Target, a DUF5615 domain-containing protein: MIVLDEQLLGRGIETAIAEWYPGTVCFITELRPGTIIKDEAIPALLGQAQQPLFVTINVTDFWQRAELTPRYCLVCVALTDAQAAQIPELLRRLFRHPEFHTRAARLGKAVRLTPTQALWYRRENLVPQALTDW

Starting design, a 94-residue minibinder: GFHIKIKMIVPANNGEVLTVIDLYKGPGEWIDEVTDIPYSKAEELEKFLEENKEIIEVFMEEDDDKETVSVMMYMKKKKDFIKVLKFIISLLTQ

Computed backbone of the complex, before any changes:
Amino acid sequence: MIVLDEQLLGRGIETAIAEWYPGTVCFITELRPGTIIKDEAIPALLGQAQQPLFVTINVTDFWQRAELTPRYCLVCVALTDAQAAQIPELLRRLFRHPEFHTRAARLGKAVRLTPTQALWYRRENLVPQALTDW
Amino acid sequence: GFHIKIKMIVPANNGEVLTVIDLYKGPGEWIDEVTDIPYSKAEELEKFLEENKEIIEVFMEEDDDKETVSVMMYMKKKKDFIKVLKFIISLLTQ
């Protein structure tokens, strides 16, 4: 399951992900329809979903700031709003990596992505590391 | 490139796996086909994918209820797509 931040609406990102990703792709607003979802409520909503990977371009509010649990994976994409169309290919590249290839491998990890750098950490070791072969 | 998507449903009451096969070679070209495939064929598929991992990029995901496993297969070359398609057809015709 891939859950997209609301800010990614209306850009065809979900359709482009679905070209290679066989699982469910939805927006965070679909997890609690008809409500305003504050950033601090997102970890609890993700914890109630089906072990999702959450995607956001809001690096400032999520990277090393959001609570990390074994119930989801956090992906912070360090791209500008104008570059958001690159997200589907960056996720495809991430999912090829052995550390992120399976749902079980992704859980409890946070990652910060650009085309040239991938940094990641997990609950057991909060010091970000470079992802090998990026 | 060339894509094949399959959805393997958890065994039905008779122990057979129901498979939905989405075949496409590019964006917007989808073919849905539902067939009965025995659970033993899932092992043959897994073995085939492992033996051909040099030519097949594979993505797998369990669906929310864990009743289905979705498999996306990507091949860069048309000859490799034809090889994989022939293998899938052979599974359906045994």
């Amino acid at each position: 399951m891939i859950v997209l931040d609301e800010q990614l609406l209306g850009r065809g990102i979900e359709t482009a992900i679905a070209e290679w990703y066989p699982g469910t792709v939805c927006f965070i607003t679909e997890l609690r329809p008809g409500t305003i979802i504050k950033d601090e409520a997102i970890p609890a909503l993700l914890g109630q979903a089906q072990q999702p990977l959450f995607v956001t371009i809001n690096v400032t509010d999520f990277w090393q700031r959001a609570e990390l649990t074994p119930r989801y994976c956090l992906v912070c994409v360090a791209l500008t709003d104008a570059q958001a169309a690159q997200i589907p290919e960056l996720l495809r590249r991430l999912f090829r990596h052995p550390e992120f290839h399976t749902r079980a491998a992704r859980l409890g990890k946070a990652v910060r992505l650009t085309p040239t750098q991938a940094l990641w950490y997990r609950r057991e070791n909060l010091v970000p590391q470079a992802l090998t072969d990026w | 490139g060339f894509h094949i998507k399959i959805k393997m449903i958890v065994p039905a009451n008779n122990g057979e796996v129901l498979t939905v096969i989405d075949l496409y070679k590019g964006p917007g070209e989808w073919i849905d086909e539902v067939t009965d495939i025995p659970y033993s064929k899932a092992e043959e598929l897994e073995k085939f994918l492992e033996e051909n991992k040099e030519i097949i990029e594979v993505f797998m995901e369990e669906d929310d209820d864990k009743e289905t496993v979705s498999v996306m297969m990507y091949m860069k070359k048309k000859k490799d797509f034809i090889k994989v398609l022939k293998f899938i057809i052979s599974l359906l015709t045994q």

The site on the target combines a nonpolar patch, formed by W20, P22 and F95, with the basic residues R92, R96, R103 and R106. The starting binder meets it mainly through strands 4 and 5. Binder F59 and M72 lie against the patch, while binder E57, E61 and E62 form salt bridges with the arginines. Nothing here is measured in a laboratory: all structures are predicted, and each effect is judged from a model's assessment of the interface. All mutations are in the binder, and each mutant is made from, and compared with, the best design so far.

G26K + D32I + E61D ranks far higher than the starting design and is carried forward. Binder positions 26 and 32, on strands 2 and 3, make no steady target contact before or after. On strand 4, the shorter D61 loses the salt bridge to target R106, keeps its contacts with target Y21 and G23, and adds packing on P22 and a hydrogen bond to the M1 backbone. Binder F59 and S70 leave target P22, and binder E62 gains packing on target R103. Aspartate may fit this target loop more closely, but the mutations are not tested separately.

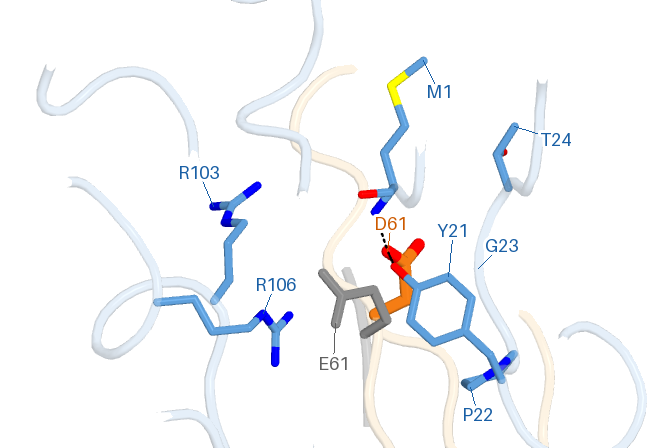
E61D near target M1, Y21, P22 and G23, with the old side chain in gray, the new one in orange and target residues in blue. Throughout, dashed lines are the polar contacts of just the one model drawn; the discussion ignores those that don't recur across predictions.

Y74F is far more likely to bind, by the model, and becomes the best design so far. The tyrosine on strand 5 forms a hydrogen bond to the backbone of target E19, whereas phenylalanine rests against target W20 and R92. Binder M72 also gains contact with target E19. Removing the hydroxyl probably frees the ring to settle against the tryptophan and the arginine side chain, which appears to outweigh the lost hydrogen bond.

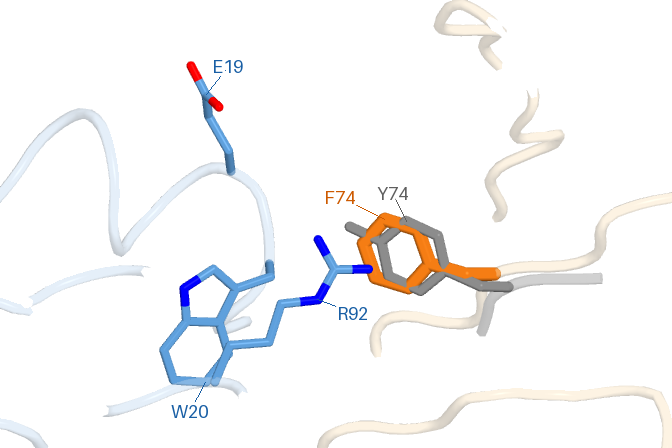
Y74F with target E19, W20 and R92.

D61Y ranks far lower and is not kept. Tyrosine still lies against target P22 and G23, but the hydrogen bonds to target M1 and Y21 disappear. A salt bridge gained between binder E62 and target R103 does not compensate. The position seems to need a compact hydrogen-bond acceptor more than a large ring.

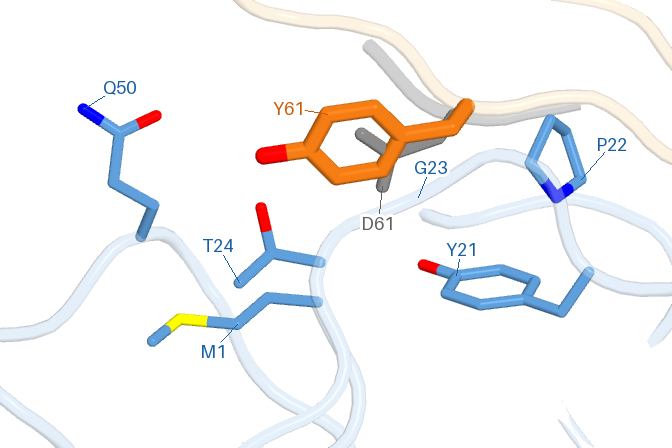
D61Y beside target M1, Y21, P22 and G23.

E33P + F59L + D64G is expected to reduce affinity greatly and is dropped. Beforehand, binder E33 grazes target P22, binder F59 contacts target W20, R92, F95 and R96, and binder D64 pairs with target R103. The model cannot place the mutant reliably, so its contacts are unknown. A proline in strand 3, a lost aromatic ring and a lost loop charge could each contribute.

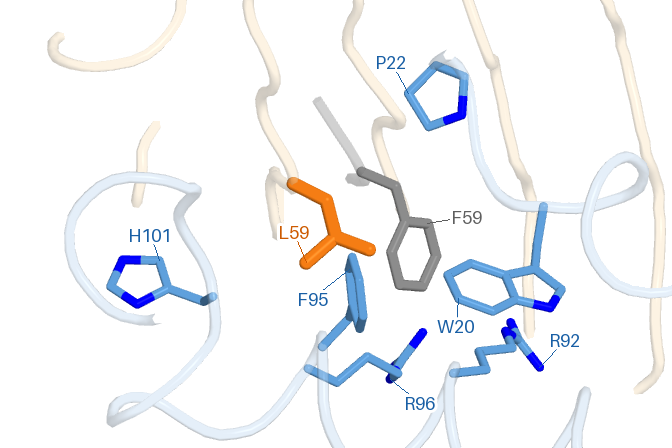
F59L among target W20, R92, F95 and R96.

F59A + D63Q + D65S ranks far worse and is set aside. Alanine reaches only target W20, giving up the ring's contacts with target R92, F95 and R96. Binder D63 brushes target Q50 and binder D65 hydrogen-bonds to it, but neither replacement keeps a steady contact. Lost packing at position 59 is a plausible cause, although this mutant does not isolate it.

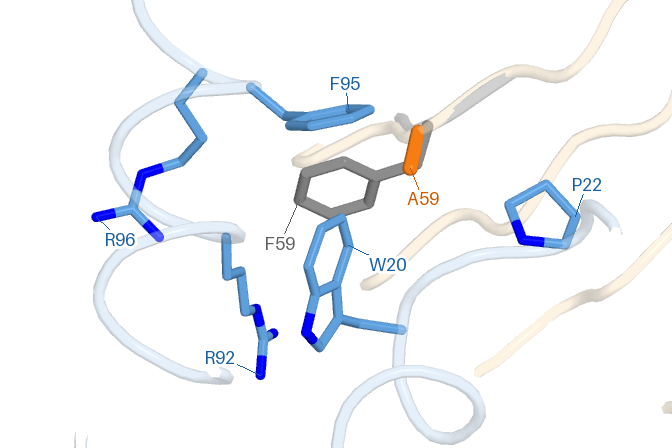
F59A with target W20, R92, F95 and R96.

With E57K, the design is far less likely to bind, by the model, so glutamate stays. On strand 4, E57 forms salt bridges with target R92 and R96 and also packs against the latter. The lysine mutant has no reliable predicted placement. Reversing the charge probably turns attraction to these arginines into repulsion.

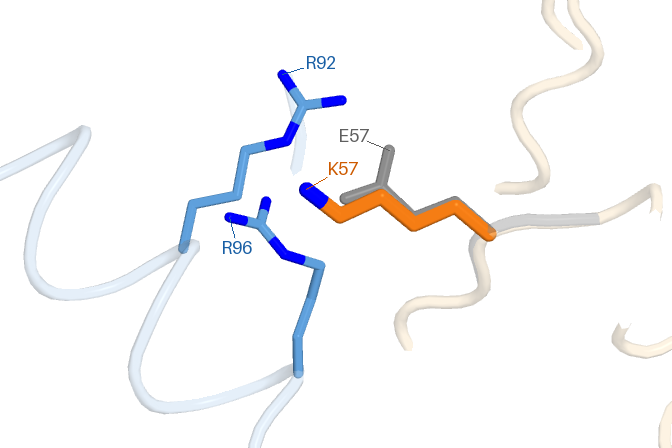
E57K laid onto the earlier design's pose, next to target R92 and R96.

D65S alone ranks about the same and is not adopted. The loop aspartate's hydrogen bond to target Q50 gives way to a glancing contact from serine. That bond appears dispensable, which suggests that the earlier triple mutant suffers mainly from F59A or D63Q.

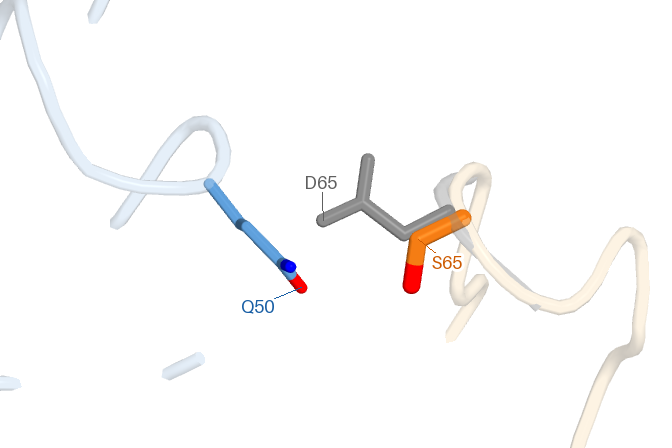
D65S beside target Q50.

E54D is expected to leave affinity essentially unchanged, and the best design so far stands. Neither acid makes a steady target contact from this loop, so shortening the side chain while keeping its charge presumably disturbs little.

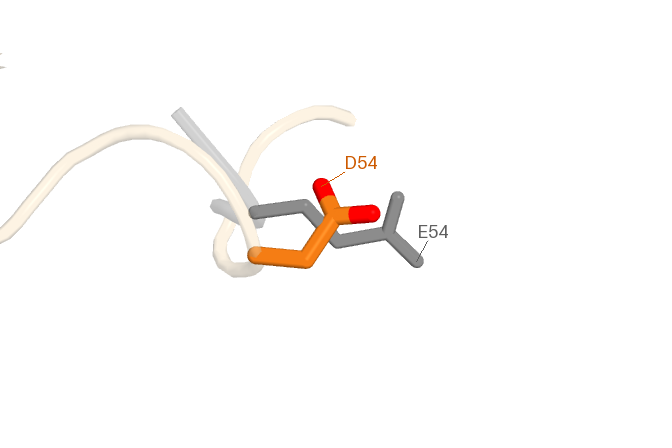
E54D, with no target residue close enough to be drawn.

M72H ranks about level with the best design so far, which keeps its methionine. Histidine on strand 5 preserves the packing on target W20 and P22, loses contact with target E19 and adds a hydrogen bond to the W20 backbone. The gain and the loss may roughly cancel.

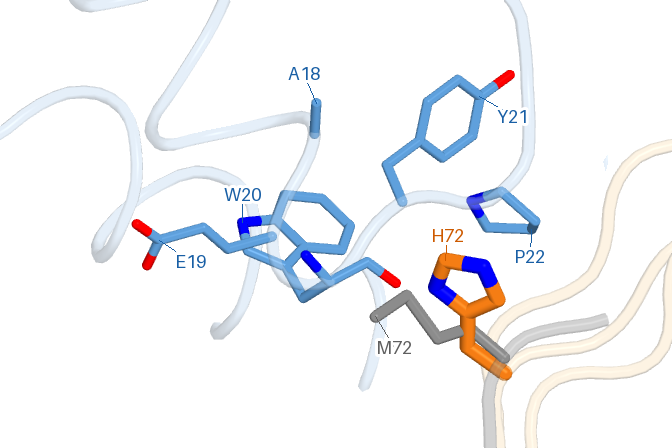
M72H with target E19, W20 and P22.

By the model, S90K is about as likely to bind as its parent, and it is not carried forward. The position lies on binder helix 2, where neither serine nor lysine steadily touches the target. The added charge is probably too remote to matter.

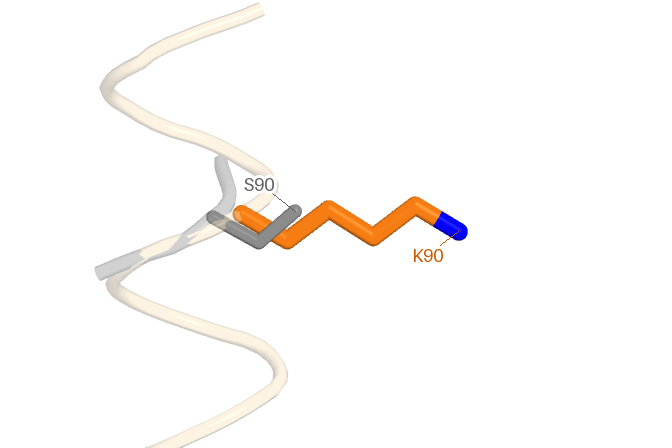
S90K, with no target residue near enough to show.

F59G ranks far lower and is discarded. Without a side chain, position 59 loses its packing on target W20, R92, F95 and R96 and only skims target F95 and H101. The binder shifts, and its D61, M72 and F74 lose packing on target P22, E19 and W20, respectively, although binder E62 gains a salt bridge to target R103. This single mutation suggests that the ring anchors the surrounding interface, and glycine may also loosen the strand.

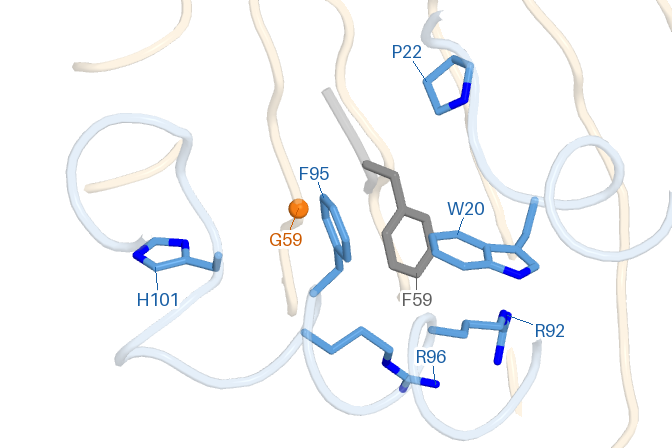
F59G among target W20, R92, F95, R96 and H101.

F74W is expected to reduce affinity sharply, and phenylalanine is retained. F74 sits against target W20 and R92, but the model finds no dependable arrangement for the tryptophan mutant. The larger indole may not fit the space that a phenyl ring occupies.

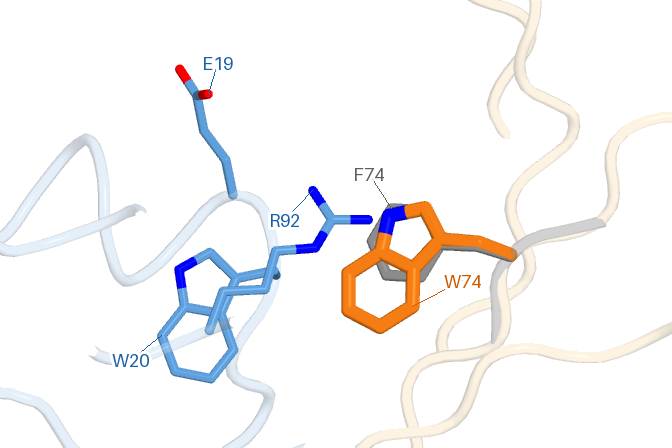
F74W laid onto the earlier design's pose, with target E19, W20 and R92.

E57K + E62Q + D63R ranks far worse and is not kept. Strand 4 loses three acids: E57 paired with target R92 and R96, E62 resting on target R103, and D63 at the edge of target Q50. The resulting complex is too uncertain for contacts to be assigned. A more positive strand should suit this basic surface poorly, but E57K alone already causes a large drop, so the effect of the other two is unclear.

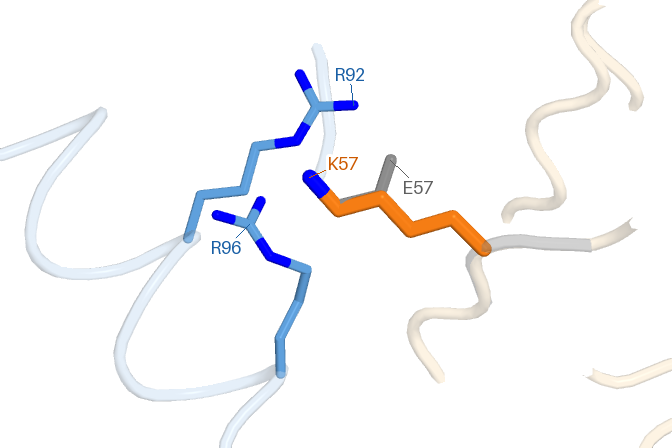
E57K from the triple mutant, laid onto the earlier design's pose near target R92 and R96.

E33K ranks higher and becomes the best design so far. Glutamate on strand 3 hardly reaches target P22, whereas lysine packs against it. The lysine's long hydrocarbon stem may give the proline ring a better nonpolar partner. Unlike position 57, this position contacts no target arginine, which may explain why it accepts a positive charge.

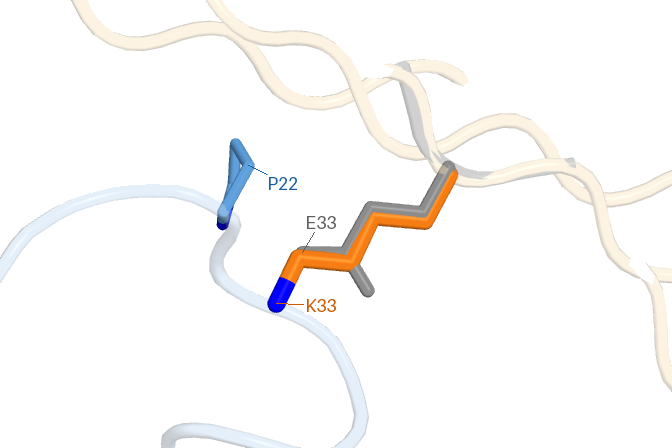
E33K beside target P22.

F74P is less likely to bind, by the model, and is dropped. Proline loses the packing on target W20 and only grazes target R92. Binder M72 also leaves target E19, while binder D64 gains a backbone hydrogen bond to target Q50. Proline is probably too small to replace the phenyl ring, and its missing backbone NH may disturb strand 5.

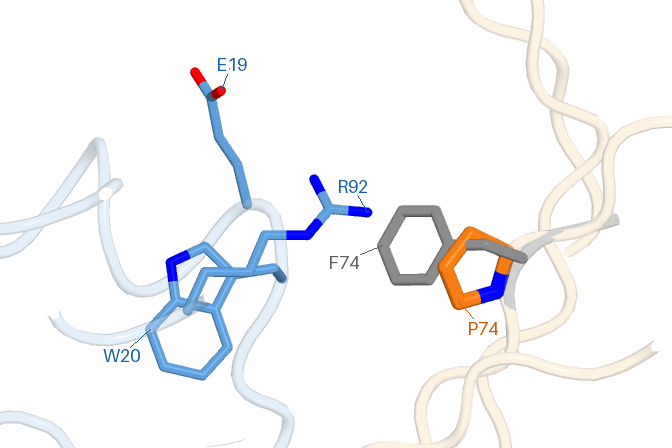
F74P with target E19, W20 and R92.

D63Y ranks about the same, so aspartate stays. Where D63 only brushes target Q50, tyrosine hydrogen-bonds to target Y21 and the backbones of M1 and T24, and lies against M1, G23 and T24. Binder D61 and E62 gain salt bridges to target R106 and R103, respectively. However, binder D61 loses its packing on target P22 and G23, and binder D65 loses its bond to target Q50. The new contacts seem to be traded for old ones without a net benefit.

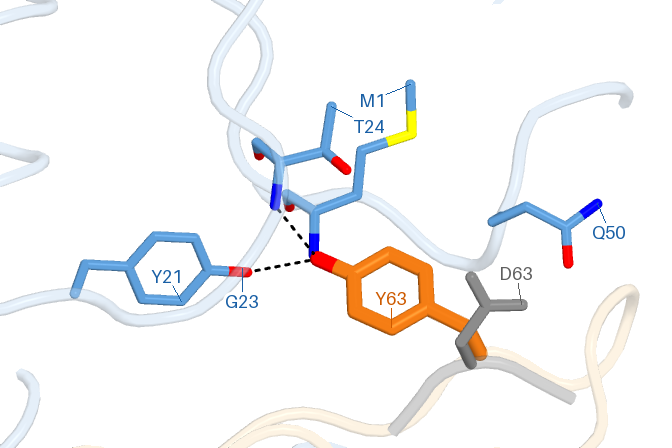
D63Y near target M1, Y21, G23, T24 and Q50.

V58P ranks worse and is not adopted. Valine makes only marginal contact with target H101, and proline with target F95 and H101, while binder D64 gains a backbone hydrogen bond to target Q50. These contacts do not explain the drop. Proline may distort strand 4 between binder E57 and F59.

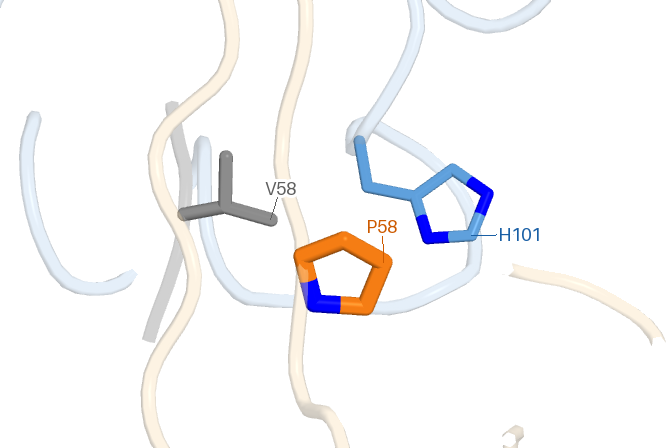
V58P beside target H101.

The best design overall carries G26K + D32I + E33K + E61D + Y74F. It ranks far higher than the start, and its interface is predicted with confidence. In this complex, binder K26 and E29 also form salt bridges with target E19 and R92, respectively, although neither contribution is tested alone.

Final design: GFHIKIKMIVPANNGEVLTVIDLYKKPGEWIIKVTDIPYSKAEELEKFLEENKEIIEVFMDEDDDKETVSVMMFMKKKKDFIKVLKFIISLLTQ

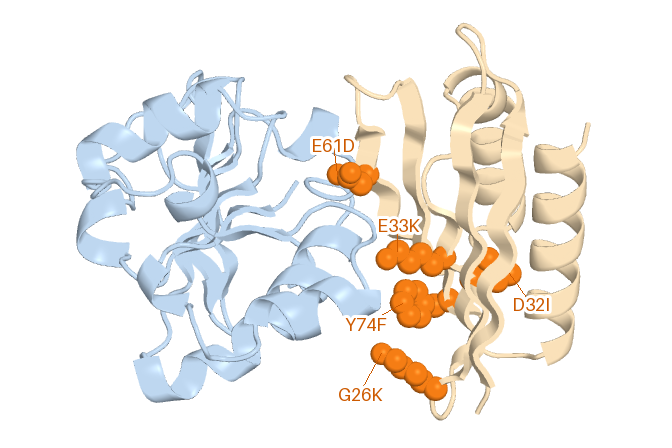
The final complex, with the target in pale blue, the binder in pale orange and side chains that differ from the start as orange spheres.

Against this target, the predictions favor a binder with two phenyl rings flanked by well-placed acids. Binder F59 covers target W20, R92, F95 and R96, and binder F74 joins it on W20 and R92. Binder position 57 needs an acid facing target R92 and R96, and position 61 suits a short aspartate that hydrogen-bonds to target M1 and Y21. Against target P22, lysine is favored over glutamate at binder position 33, and either methionine or histidine serves at 72. Binder positions 54, 63, 65 and 90 tolerate the single mutations tried. The predictions disfavor a positive charge at 57, loss of the ring at 59, tyrosine at 61, proline at 58, and tyrosine, tryptophan or proline at 74.